# Swapping residues in an antibody against a polyhydroxyalkanoic acid system protein

The target was a putative polyhydroxyalkanoic acid system protein from Chromatiaceae: MSRIHFTRRHRLGVDEARVRISEVAQRLEREFHVACRWQGNRLSFKRSGVSGRIDVGEDAVTLDVHLGLFLLPMRQTIANRIDDKLTHVLS

The starting binder was an antibody Fv: VH: EVQLVESGGGLVQPGGSLRLSCAASGFTLSDKSIHWVRQATGKGLEWVSGIFPGGIKIYPDSVKGRFTISRENAKNSLYLQMNSLRAGDTAVYYCARLIILEEYLLALFDVWGQGTTVTVSS VL: DIQMTQSPSTLSASVGDRVTITCRASQSIYWFLAWYQQKPGKAPKLLIYKGSTLDSGVPSRFSGSGSGTEFTLTISSLQPDDFATYYCKQHLDKPTFGQGTKVEIK

Structure prediction before any mutation:
């Protein structure tokens, strides 16, 4: 079972970071048909074969994603695409 | 041209063993996920095993502990060792290549072999 | 696991008929559905993926529609080459197939 985990720093504060992460959530829903839900400062996302969360803090966000077996060959590709999007929206 | 050719099917008694082979040509087998899918006479298709480029092997509960998938990269070949065979394992066995369409994060079986028949009968 | 249920199991039709086959998933698979064609003694052949995208070389008389839990394969004008068994398959996670729909000559 493959997991993607990383933390990215930001200087936005939690409220603005949540707004920016909501833009990521909309792209995830549109492009990959994941279901996204906020629970406090945690964005959870899920579809068959992919699940994860983004925890939004005052100066960092933490990503944790679990991939199903059929997407294992793409682990690094998926990690890079998420990291690029997070870096962009949090800058 | 991409091809998969299965072999090793035959008649075997319940409790017996059989080893299937799948030879790949036109691509490097270790670069792709390759799977076994079976079809009983007059029935639908059932996935029975897979191996990924990194060597991770997966099985459904119906065959777990009895079937072992493996590959031999030097021969560009995939194998299915089937032990403790039952009448319910009687089927045509196909090997199939799984591709991933990266833009959509989709996994598809795009190439299938012609199949090899396994009959488990007293 | 995601269960796939096809209807009908068998369909009798004449050349030129419009044929419709339905596939239902036990939970939403969004648009992650493929259709395969299998002729007797032959391997399955991919026809449609992503619910509605035709694989290369597939005749335009084949079309796929639907999303979520309900999907349809349509053959707009059945040809002699189309008498075969058709399977749906979800391609989101572990492959699970429908039980098949056999299209027979009337």
């Amino acid at each position: 079972m493959s997991r993607i985990h990383f933390t990215r720093r930001h200087r936005l504060g939690v409220d603005e970071a949540r707004v920016r992460i909501s833009e990521v959530a909309q792209r995830l829903e549109r492009e990959f048909h994941v279901a996204c839900r906020w629970q406090g400062n945690r964005l959870s996302f899920k579809r068959s074969g992919v699940s994860g969360r983004i925890d939004v803090g005052e100066d960092a966000v933490t990503l944790d994603v679990h991939l199903g077996l059929f997407l294992l060959p793409m682990r690094q590709t998926i990690a890079n695409r998420i990291d690029d999007k997070l870096t962009h929206v949090l800058s | 041209e991409v091809q998969l050719v299965e072999s090793g099917g035959g008649l075997v008694q319940p409790g017996g063993s059989l080893r299937l082979s799948c030879a790949a040509s036109g691509f490097t087998l270790s670069d792709k996920s390759i799977h076994w899918v079976r079809q009983a006479t007059g029935k639908g298709l059932e996935w029975v095993s897979g191996i990924f480029p990194g060597g991770i092997k997966i099985y459904p509960d119906s065959v777990k502990g009895r079937f072992t998938i493996s590959r031999e990269n030097a021969k560009n070949s995939l194998y299915l060792q089937m032990n403790s065979l039952r009448a319910g394992d009687t089927a045509v066995y196909y090997c199939a290549r799984l591709i991933i369409l990266e833009e959509y994060l989709l996994a598809l079986f795009d190439v299938w072999g012609q199949g090899t028949t396994v009959t488990v009968s007293s | 696991d995601i269960q796939m249920t096809q209807s009908p199991s068998t369909l009798s039709a004449s050349v030129g008929d419009r044929v419709t086959i339905t596939c239902r998933a036990s939970q939403s698979i969004y648009w992650f559905l493929a259709w395969y064609q299998q002729k007797p003694g032959k391997a399955p052949k991919l026809l449609i993926y992503k619910g509605s995208t035709l694989d290369s070389g597939v005749p335009s008389r084949f079309s796929g529609s639907g999303s979520g839990t309900e999907f349809t394969l349509t053959i707009s004008s059945l040809q002699p080459d189309d008498f075969a068994t058709y399977y749906c398959k979800q391609h989101l996670d572990k492959p699970t197939f429908g039980q098949g729909t056999k299209v027979e000559i009337k």

The target site included a largely hydrophobic helical stretch from L69 to M74, followed by I78 and R81. It also took in F32, H33, H66 and a polar segment from K46 to G49. Numbering runs sequentially along each chain, without an antibody scheme.

All structures and binding effects here are computed, and only experiments could confirm them. The starting antibody had no reliable placement on the target. Each trial altered the working design, the best so far, and its swaps were kept only if they improved on it.

## Trial 1

The first swap was light-chain L to P at position 92. Its predicted effect was positive, and the variant became the working design.

The antibody now had a defined placement, with this CDR-L3 proline against target S48, G49 and L71. Proline restricts the backbone, which may have helped position the loop in this starting sequence.

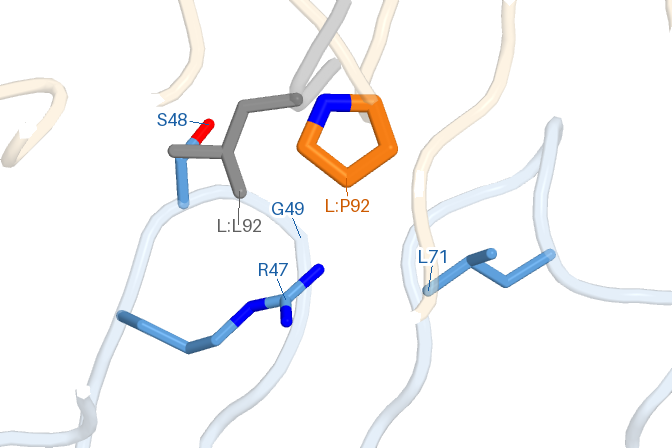
Light-chain L to P at position 92, with the old side chain gray, the new one orange, and target R47, S48, G49 and L71 blue. Dashes in these pictures mark polar contacts in a single prediction; only those that persist from model to model count as bonds in the text.

## Trial 2

The heavy chain took F to L at position 52, I to L at position 58 and F to L at position 109. The variant scored about level with the working design and was not kept.

All three positions lost contact with target F70, though heavy-chain L52 still met target L72 and P73. A new contact between light-chain P95 and target L69 may have partly compensated.

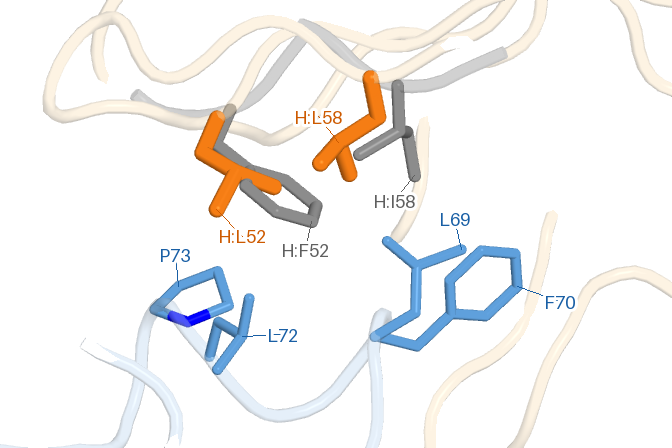
Heavy-chain F to L at position 52 and I to L at position 58, near target L69, F70, L72 and P73.

## Trial 3

Three heavy-chain swaps came together: F to I at position 52, L to R at position 105 and F to L at position 109. The modelled interface deteriorated sharply.

No dependable placement remained. In CDR-H3, heavy-chain L105 had nestled among target F32, L71 and I78. Burying a charged arginine there would probably be costly, although that swap was not tested alone.

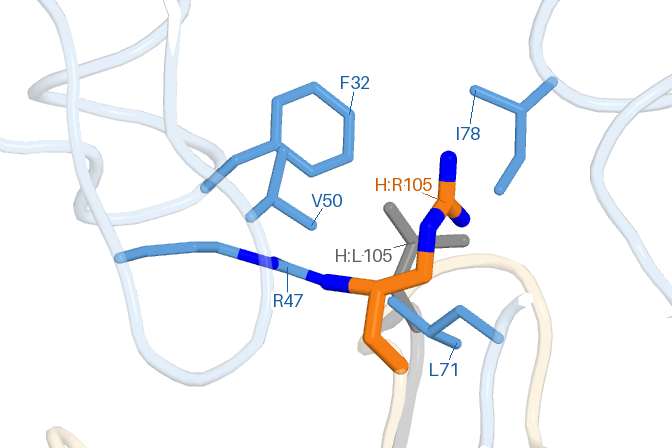
Heavy-chain L to R at position 105, among target F32, R47, L71 and I78.

## Trial 4

Heavy-chain A to V at position 107 joined light-chain Y to D at position 30 and P to D at position 92. This combination scored above the working design and replaced it.

Light-chain Y30 had leaned on target R47, whereas D30 hydrogen-bonded to target H33. Light-chain D92 bonded to target S48, and its neighbour D93 gained a bond to the target L69 backbone. Heavy-chain V107 met target F70, as alanine had. Aspartate accepts hydrogen bonds readily, which plausibly suited the site's polar side.

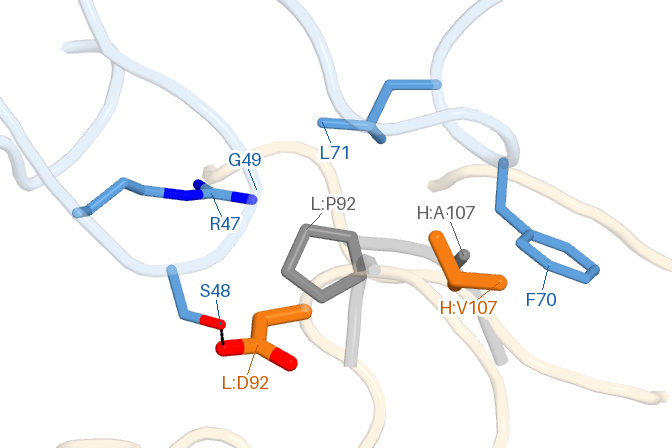
Light-chain P to D at position 92 and heavy-chain A to V at position 107, near target S48, G49, F70 and L71.

## Trial 5

The swaps were heavy-chain L to I at position 98 and Y to H at position 104, plus light-chain F to L at position 32. Their predicted effect was negative.

Heavy-chain H104 added hydrogen bonds to target H33 and the E31 backbone, while heavy-chain I98 stayed against target F70. Light-chain L32, however, lost the phenylalanine's contact with target H33. The added bonds may not have repaid the poorer packing.

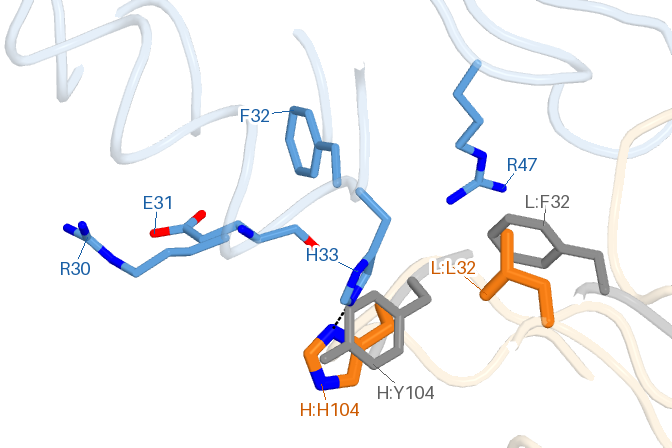
Heavy-chain Y to H at position 104 and light-chain F to L at position 32, beside target E31, H33 and R47.

## Trial 6

Heavy-chain L to V at position 98 was tried alone. It scored below the working design.

Valine still reached target F70, but heavy-chain I58 lost that residue, and heavy-chain L105 lost target F32 and M74. Shortening one CDR-H3 side chain seems to have loosened the packing elsewhere.

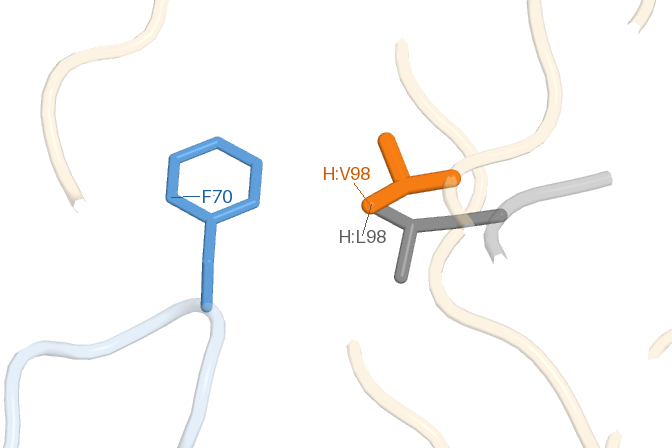
Heavy-chain L to V at position 98, beside target F70.

## Trial 7

Light-chain D to L at position 92 restored the starting residue. The predicted effect was roughly neutral, so aspartate stayed.

Leucine gave up the hydrogen bond to target S48 but made a backbone bond to target R47. Light-chain D93 switched its bond from target L69 to S48. In this sequence, the loop apparently had alternative ways to engage the site.

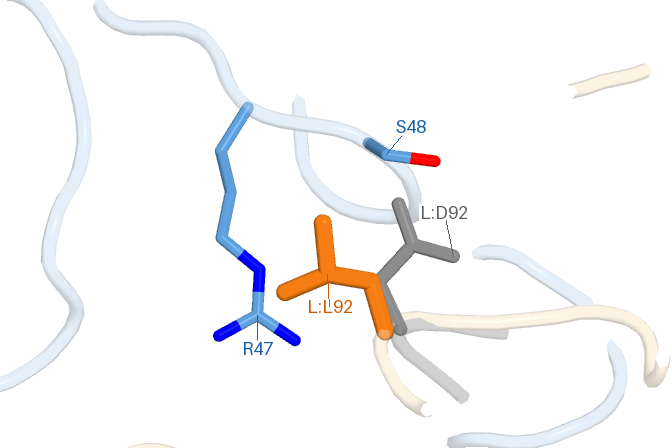
Light-chain D to L at position 92, beside target R47 and S48.

## Trial 8

Heavy-chain S to G at position 33 and L to P at position 105 accompanied light-chain D to Q at position 92. The variant scored far below the working design.

It could not be placed with any confidence. Heavy-chain L105 had provided hydrophobic packing and a backbone hydrogen bond to target R47. Proline, rigid and lacking an amide hydrogen, could have disturbed both, though the other swaps may share the blame.

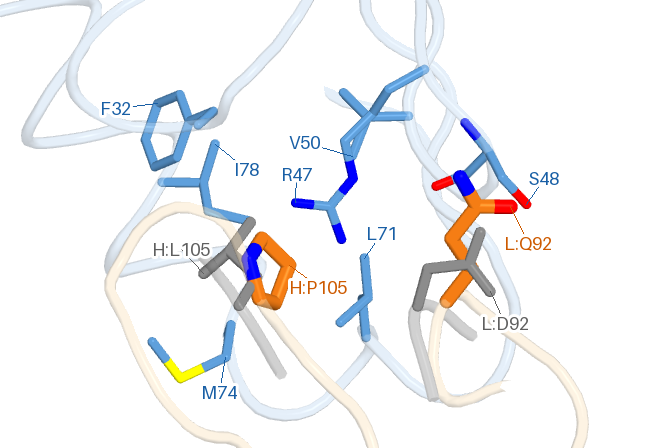
Heavy-chain L to P at position 105 and light-chain D to Q at position 92, laid onto the earlier pose near target R47, S48, L71 and I78.

## Trial 9

Next came heavy-chain Y to L at position 104, with light-chain D to Y at position 92 and D to S at position 93. The predicted effect was strongly negative.

Heavy-chain Y104 had rested on target H33, and the light-chain aspartates had bonded to target S48 and the L69 and F70 backbone. The variant had no trustworthy placement, perhaps because several supports changed at once.

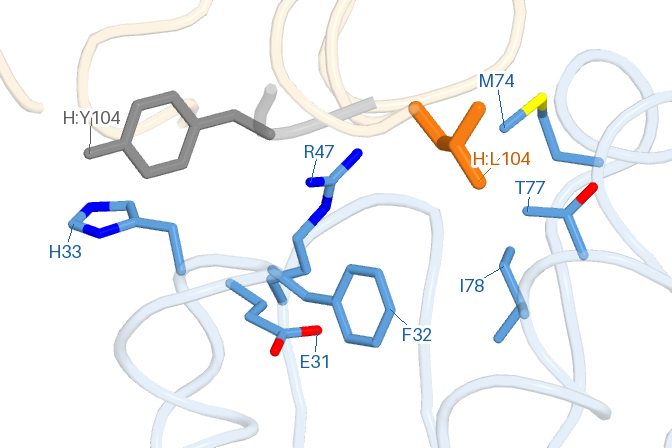
Heavy-chain Y to L at position 104, laid onto the earlier pose near target F32, H33 and R47.

## Trial 10

Heavy-chain I to L at position 56 was combined with light-chain F to Y at position 32 and P to I at position 95. The modelled interface improved, and all three were carried forward.

With its added hydroxyl, light-chain Y32 in CDR-L1 hydrogen-bonded to the target F32 backbone. Light-chain W31 and heavy-chain Y104 also gained packing against that residue. Heavy-chain L56 and light-chain I95 kept their predecessors' partners, target L72 and F70 respectively. The tyrosine is a plausible contributor, but was not isolated.

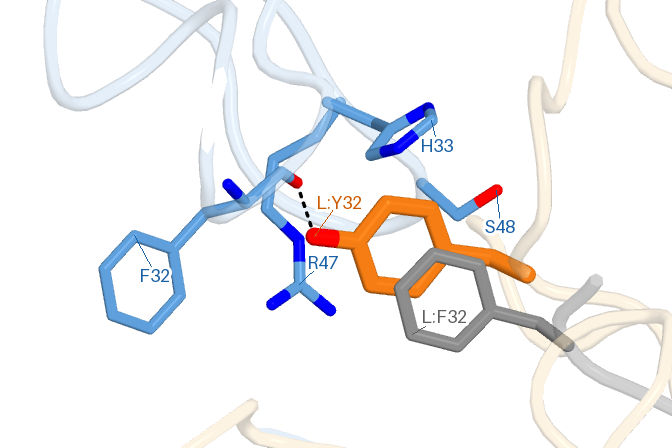
Light-chain F to Y at position 32, among target F32, H33, R47 and S48.

## Trial 11

This trial made heavy-chain F to Y at position 52 and L to I at position 105, plus light-chain K to E at position 94. The result scored well below the working design.

Heavy-chain Y52 gained a hydrogen bond to the target L69 backbone, and heavy-chain I105 added packing on target F32 and M74. Light-chain D30 lost its bond to target H33, and light-chain I95 left target F70. These mixed changes do not readily explain so large a drop.

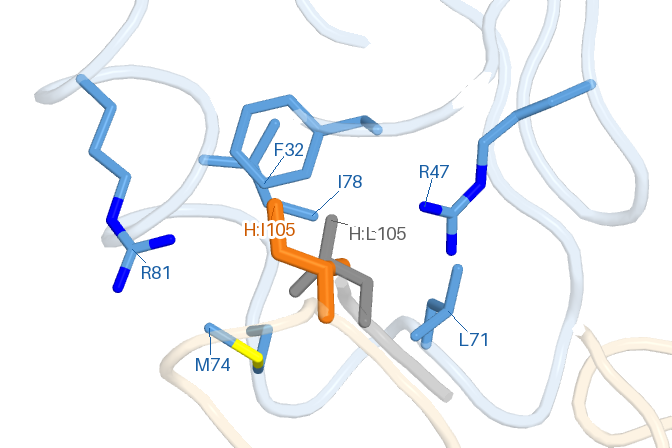
Heavy-chain L to I at position 105, among target F32, L71, M74 and I78.

## Trial 12

Heavy-chain E to P at position 102 came with light-chain I to H at position 29 and K to L at position 94. The modelled interface deteriorated greatly.

Heavy-chain E102 had lain against target M74 and formed a salt bridge with target R81. Proline retained only a backbone bond to that arginine. Light-chain D30 and Y32 also lost their hydrogen bonds, so the cost was probably spread across both chains.

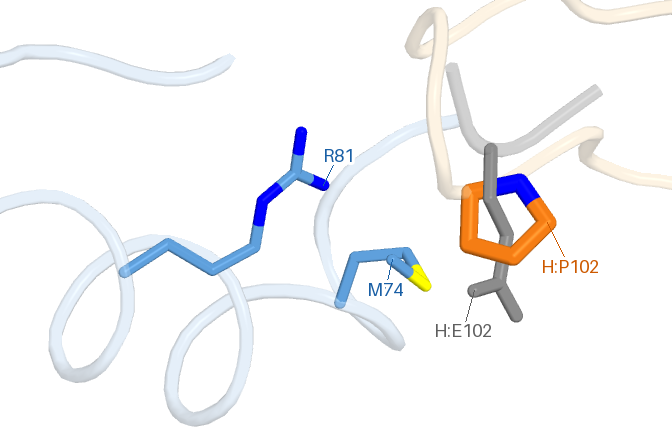
Heavy-chain E to P at position 102, beside target M74 and R81.

## Trial 13

Heavy-chain H to E at position 35 was paired with light-chain K to T at position 94. The predicted effect was positive, and both entered the working design.

Heavy-chain E35 in CDR-H1 met target F70 as histidine had, while light-chain T94 only brushed target L69 and F70. Elsewhere, light-chain D92 formed a salt bridge with target K46. Removing a nearby positive charge may have encouraged this pairing.

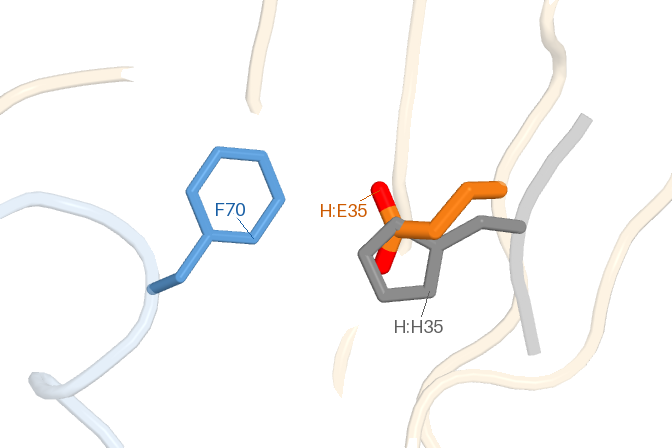
Heavy-chain H to E at position 35, beside target F70.

## Trial 14

The swaps were heavy-chain Y to S at position 104, and light-chain W to I at position 31 and H to N at position 91. Together they scored far below the working design.

Heavy-chain Y104 and light-chain W31 had both pressed on target F32, and neither smaller replacement reached it. The salt bridge to target K46 also disappeared. Losing the aromatic cover probably contributed.

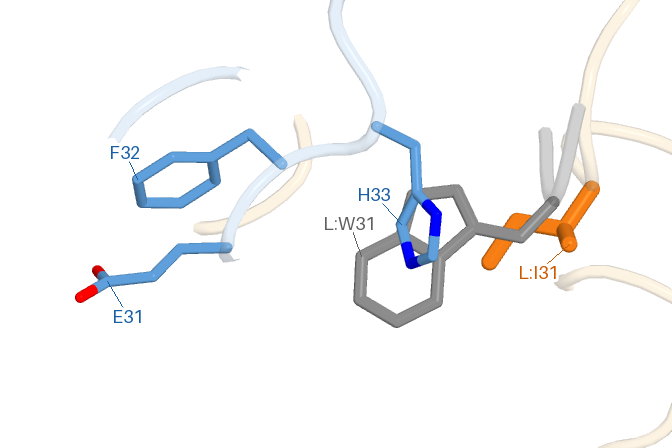
Light-chain W to I at position 31, near target E31, F32 and H33.

## Trial 15

Heavy-chain Y to S at position 104 and light-chain H to N at position 91 were repeated with light-chain W31 intact. The modelled interface again deteriorated sharply.

The tryptophan swap was therefore unnecessary for a large decline. Serine kept the backbone bond to target R47 but lost target F32, and light-chain D92 and D93 lost polar contacts. Either swap, or both, could have been responsible.

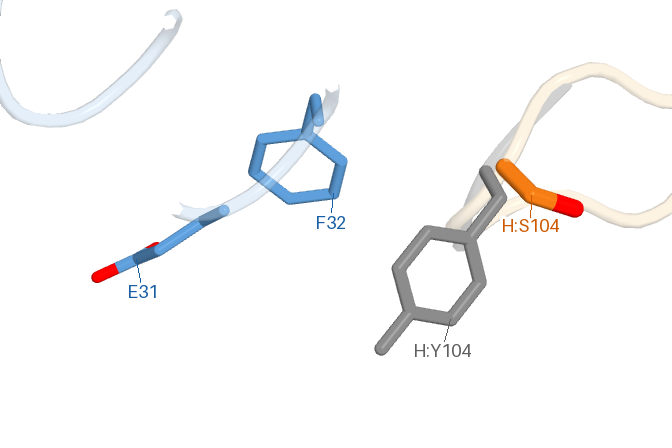
Heavy-chain Y to S at position 104, near target E31 and F32.

## Trial 16

The only swap was light-chain D to A at position 30. Its predicted effect was strongly negative.

Aspartate had sat against target H33 and hydrogen-bonded to it. Alanine's methyl group cannot make that bond and merely grazed the histidine. Little else changed, making this good evidence that the polar contact mattered in the model.

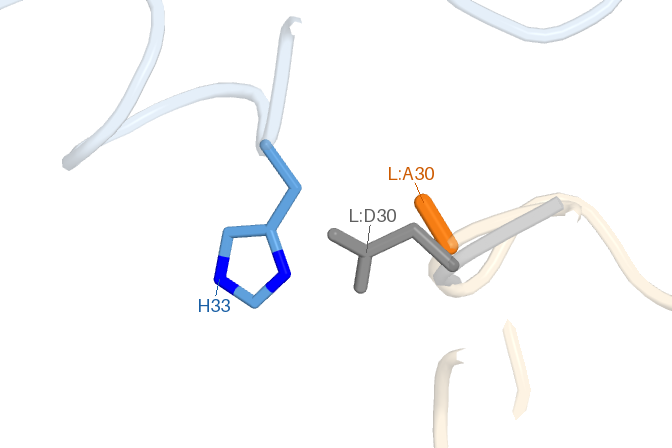
Light-chain D to A at position 30, beside target H33.

## Trial 17

Heavy-chain I to L at position 100 joined light-chain I to L at position 29 and I to F at position 95. The variant scored far below the working design.

Heavy-chain L100 kept target M74 but lost target L71. Light-chain F95 still met target F70, yet light-chain D92 lost its bonds to target K46 and G49. All three swaps preserved hydrophobic character, suggesting that shape mattered too.

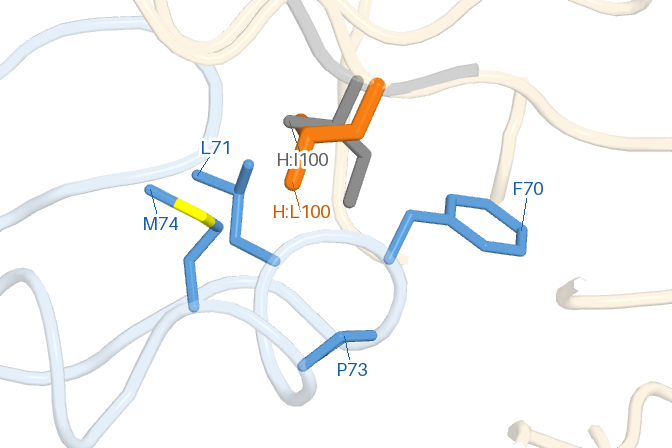
Heavy-chain I to L at position 100, near target F70, L71, P73 and M74.

## Trial 18

Three swaps restored starting residues: heavy-chain E to H at position 35 and V to A at position 107, and light-chain Y to F at position 32. The modelled interface deteriorated severely.

Heavy-chain A107 no longer reached target L71, and light-chain F32, lacking the hydroxyl, lost the bond to the target F32 backbone. Heavy-chain W47, F52 and I58 also lost target F70. This supported the earlier swaps as a group, without separating their contributions.

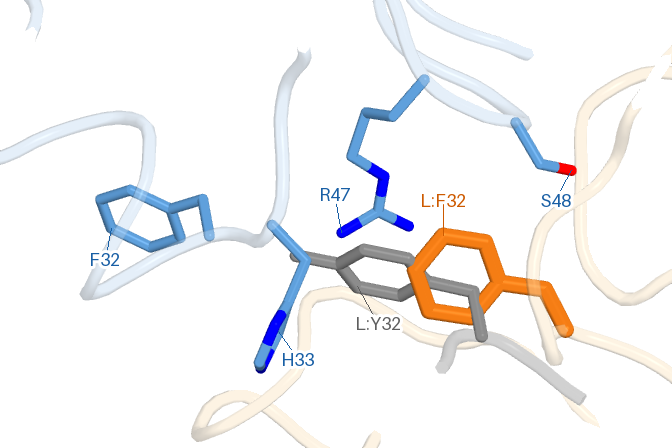
Light-chain Y to F at position 32, among target F32, H33, R47 and S48.

## The final design and what the target favors

The best design came from trial 13 and included the swaps from trials 4 and 10: VH: EVQLVESGGGLVQPGGSLRLSCAASGFTLSDKSIEWVRQATGKGLEWVSGIFPGGLKIYPDSVKGRFTISRENAKNSLYLQMNSLRAGDTAVYYCARLIILEEYLLVLFDVWGQGTTVTVSS VL: DIQMTQSPSTLSASVGDRVTITCRASQSIDWYLAWYQQKPGKAPKLLIYKGSTLDSGVPSRFSGSGSGTEFTLTISSLQPDDFATYYCKQHDDTITFGQGTKVEIK

It scored far above the start, although confidence in its predicted interface was only moderate.

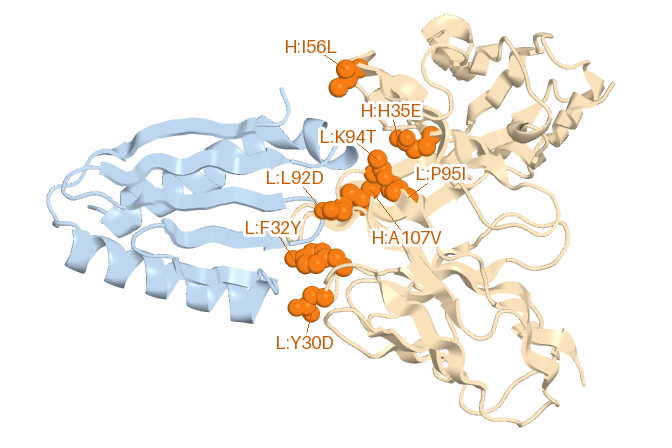
The final complex, with the target pale blue, the binder pale orange and side chains that differ from the start as orange spheres.

The predictions favor mostly hydrophobic cover for the target's helical patch. Heavy-chain W47, F52, I58, L98 and V107 and light-chain I95 surrounded target F70, with heavy-chain E35 a polar exception. Aliphatic heavy-chain I100 and L105 covered target L71 and M74.

Around target F32, they favor aromatics: heavy-chain Y104 and light-chain W31 for packing, and light-chain Y32 for a hydrogen bond. On the polar side, they favor acidic residues, most clearly light-chain D30 opposite target H33. Light-chain D92 and D93 faced target K46 and H66, and heavy-chain E102 faced target R81, though light-chain position 92 had tolerated leucine earlier.

Single swaps argue against shortening heavy-chain L98 or removing the carboxylate of light-chain D30. Combined swaps argue, less directly, against charge, proline or altered branching at heavy-chain position 105, against replacing heavy-chain Y104, and against assuming that similar hydrophobic side chains are interchangeable.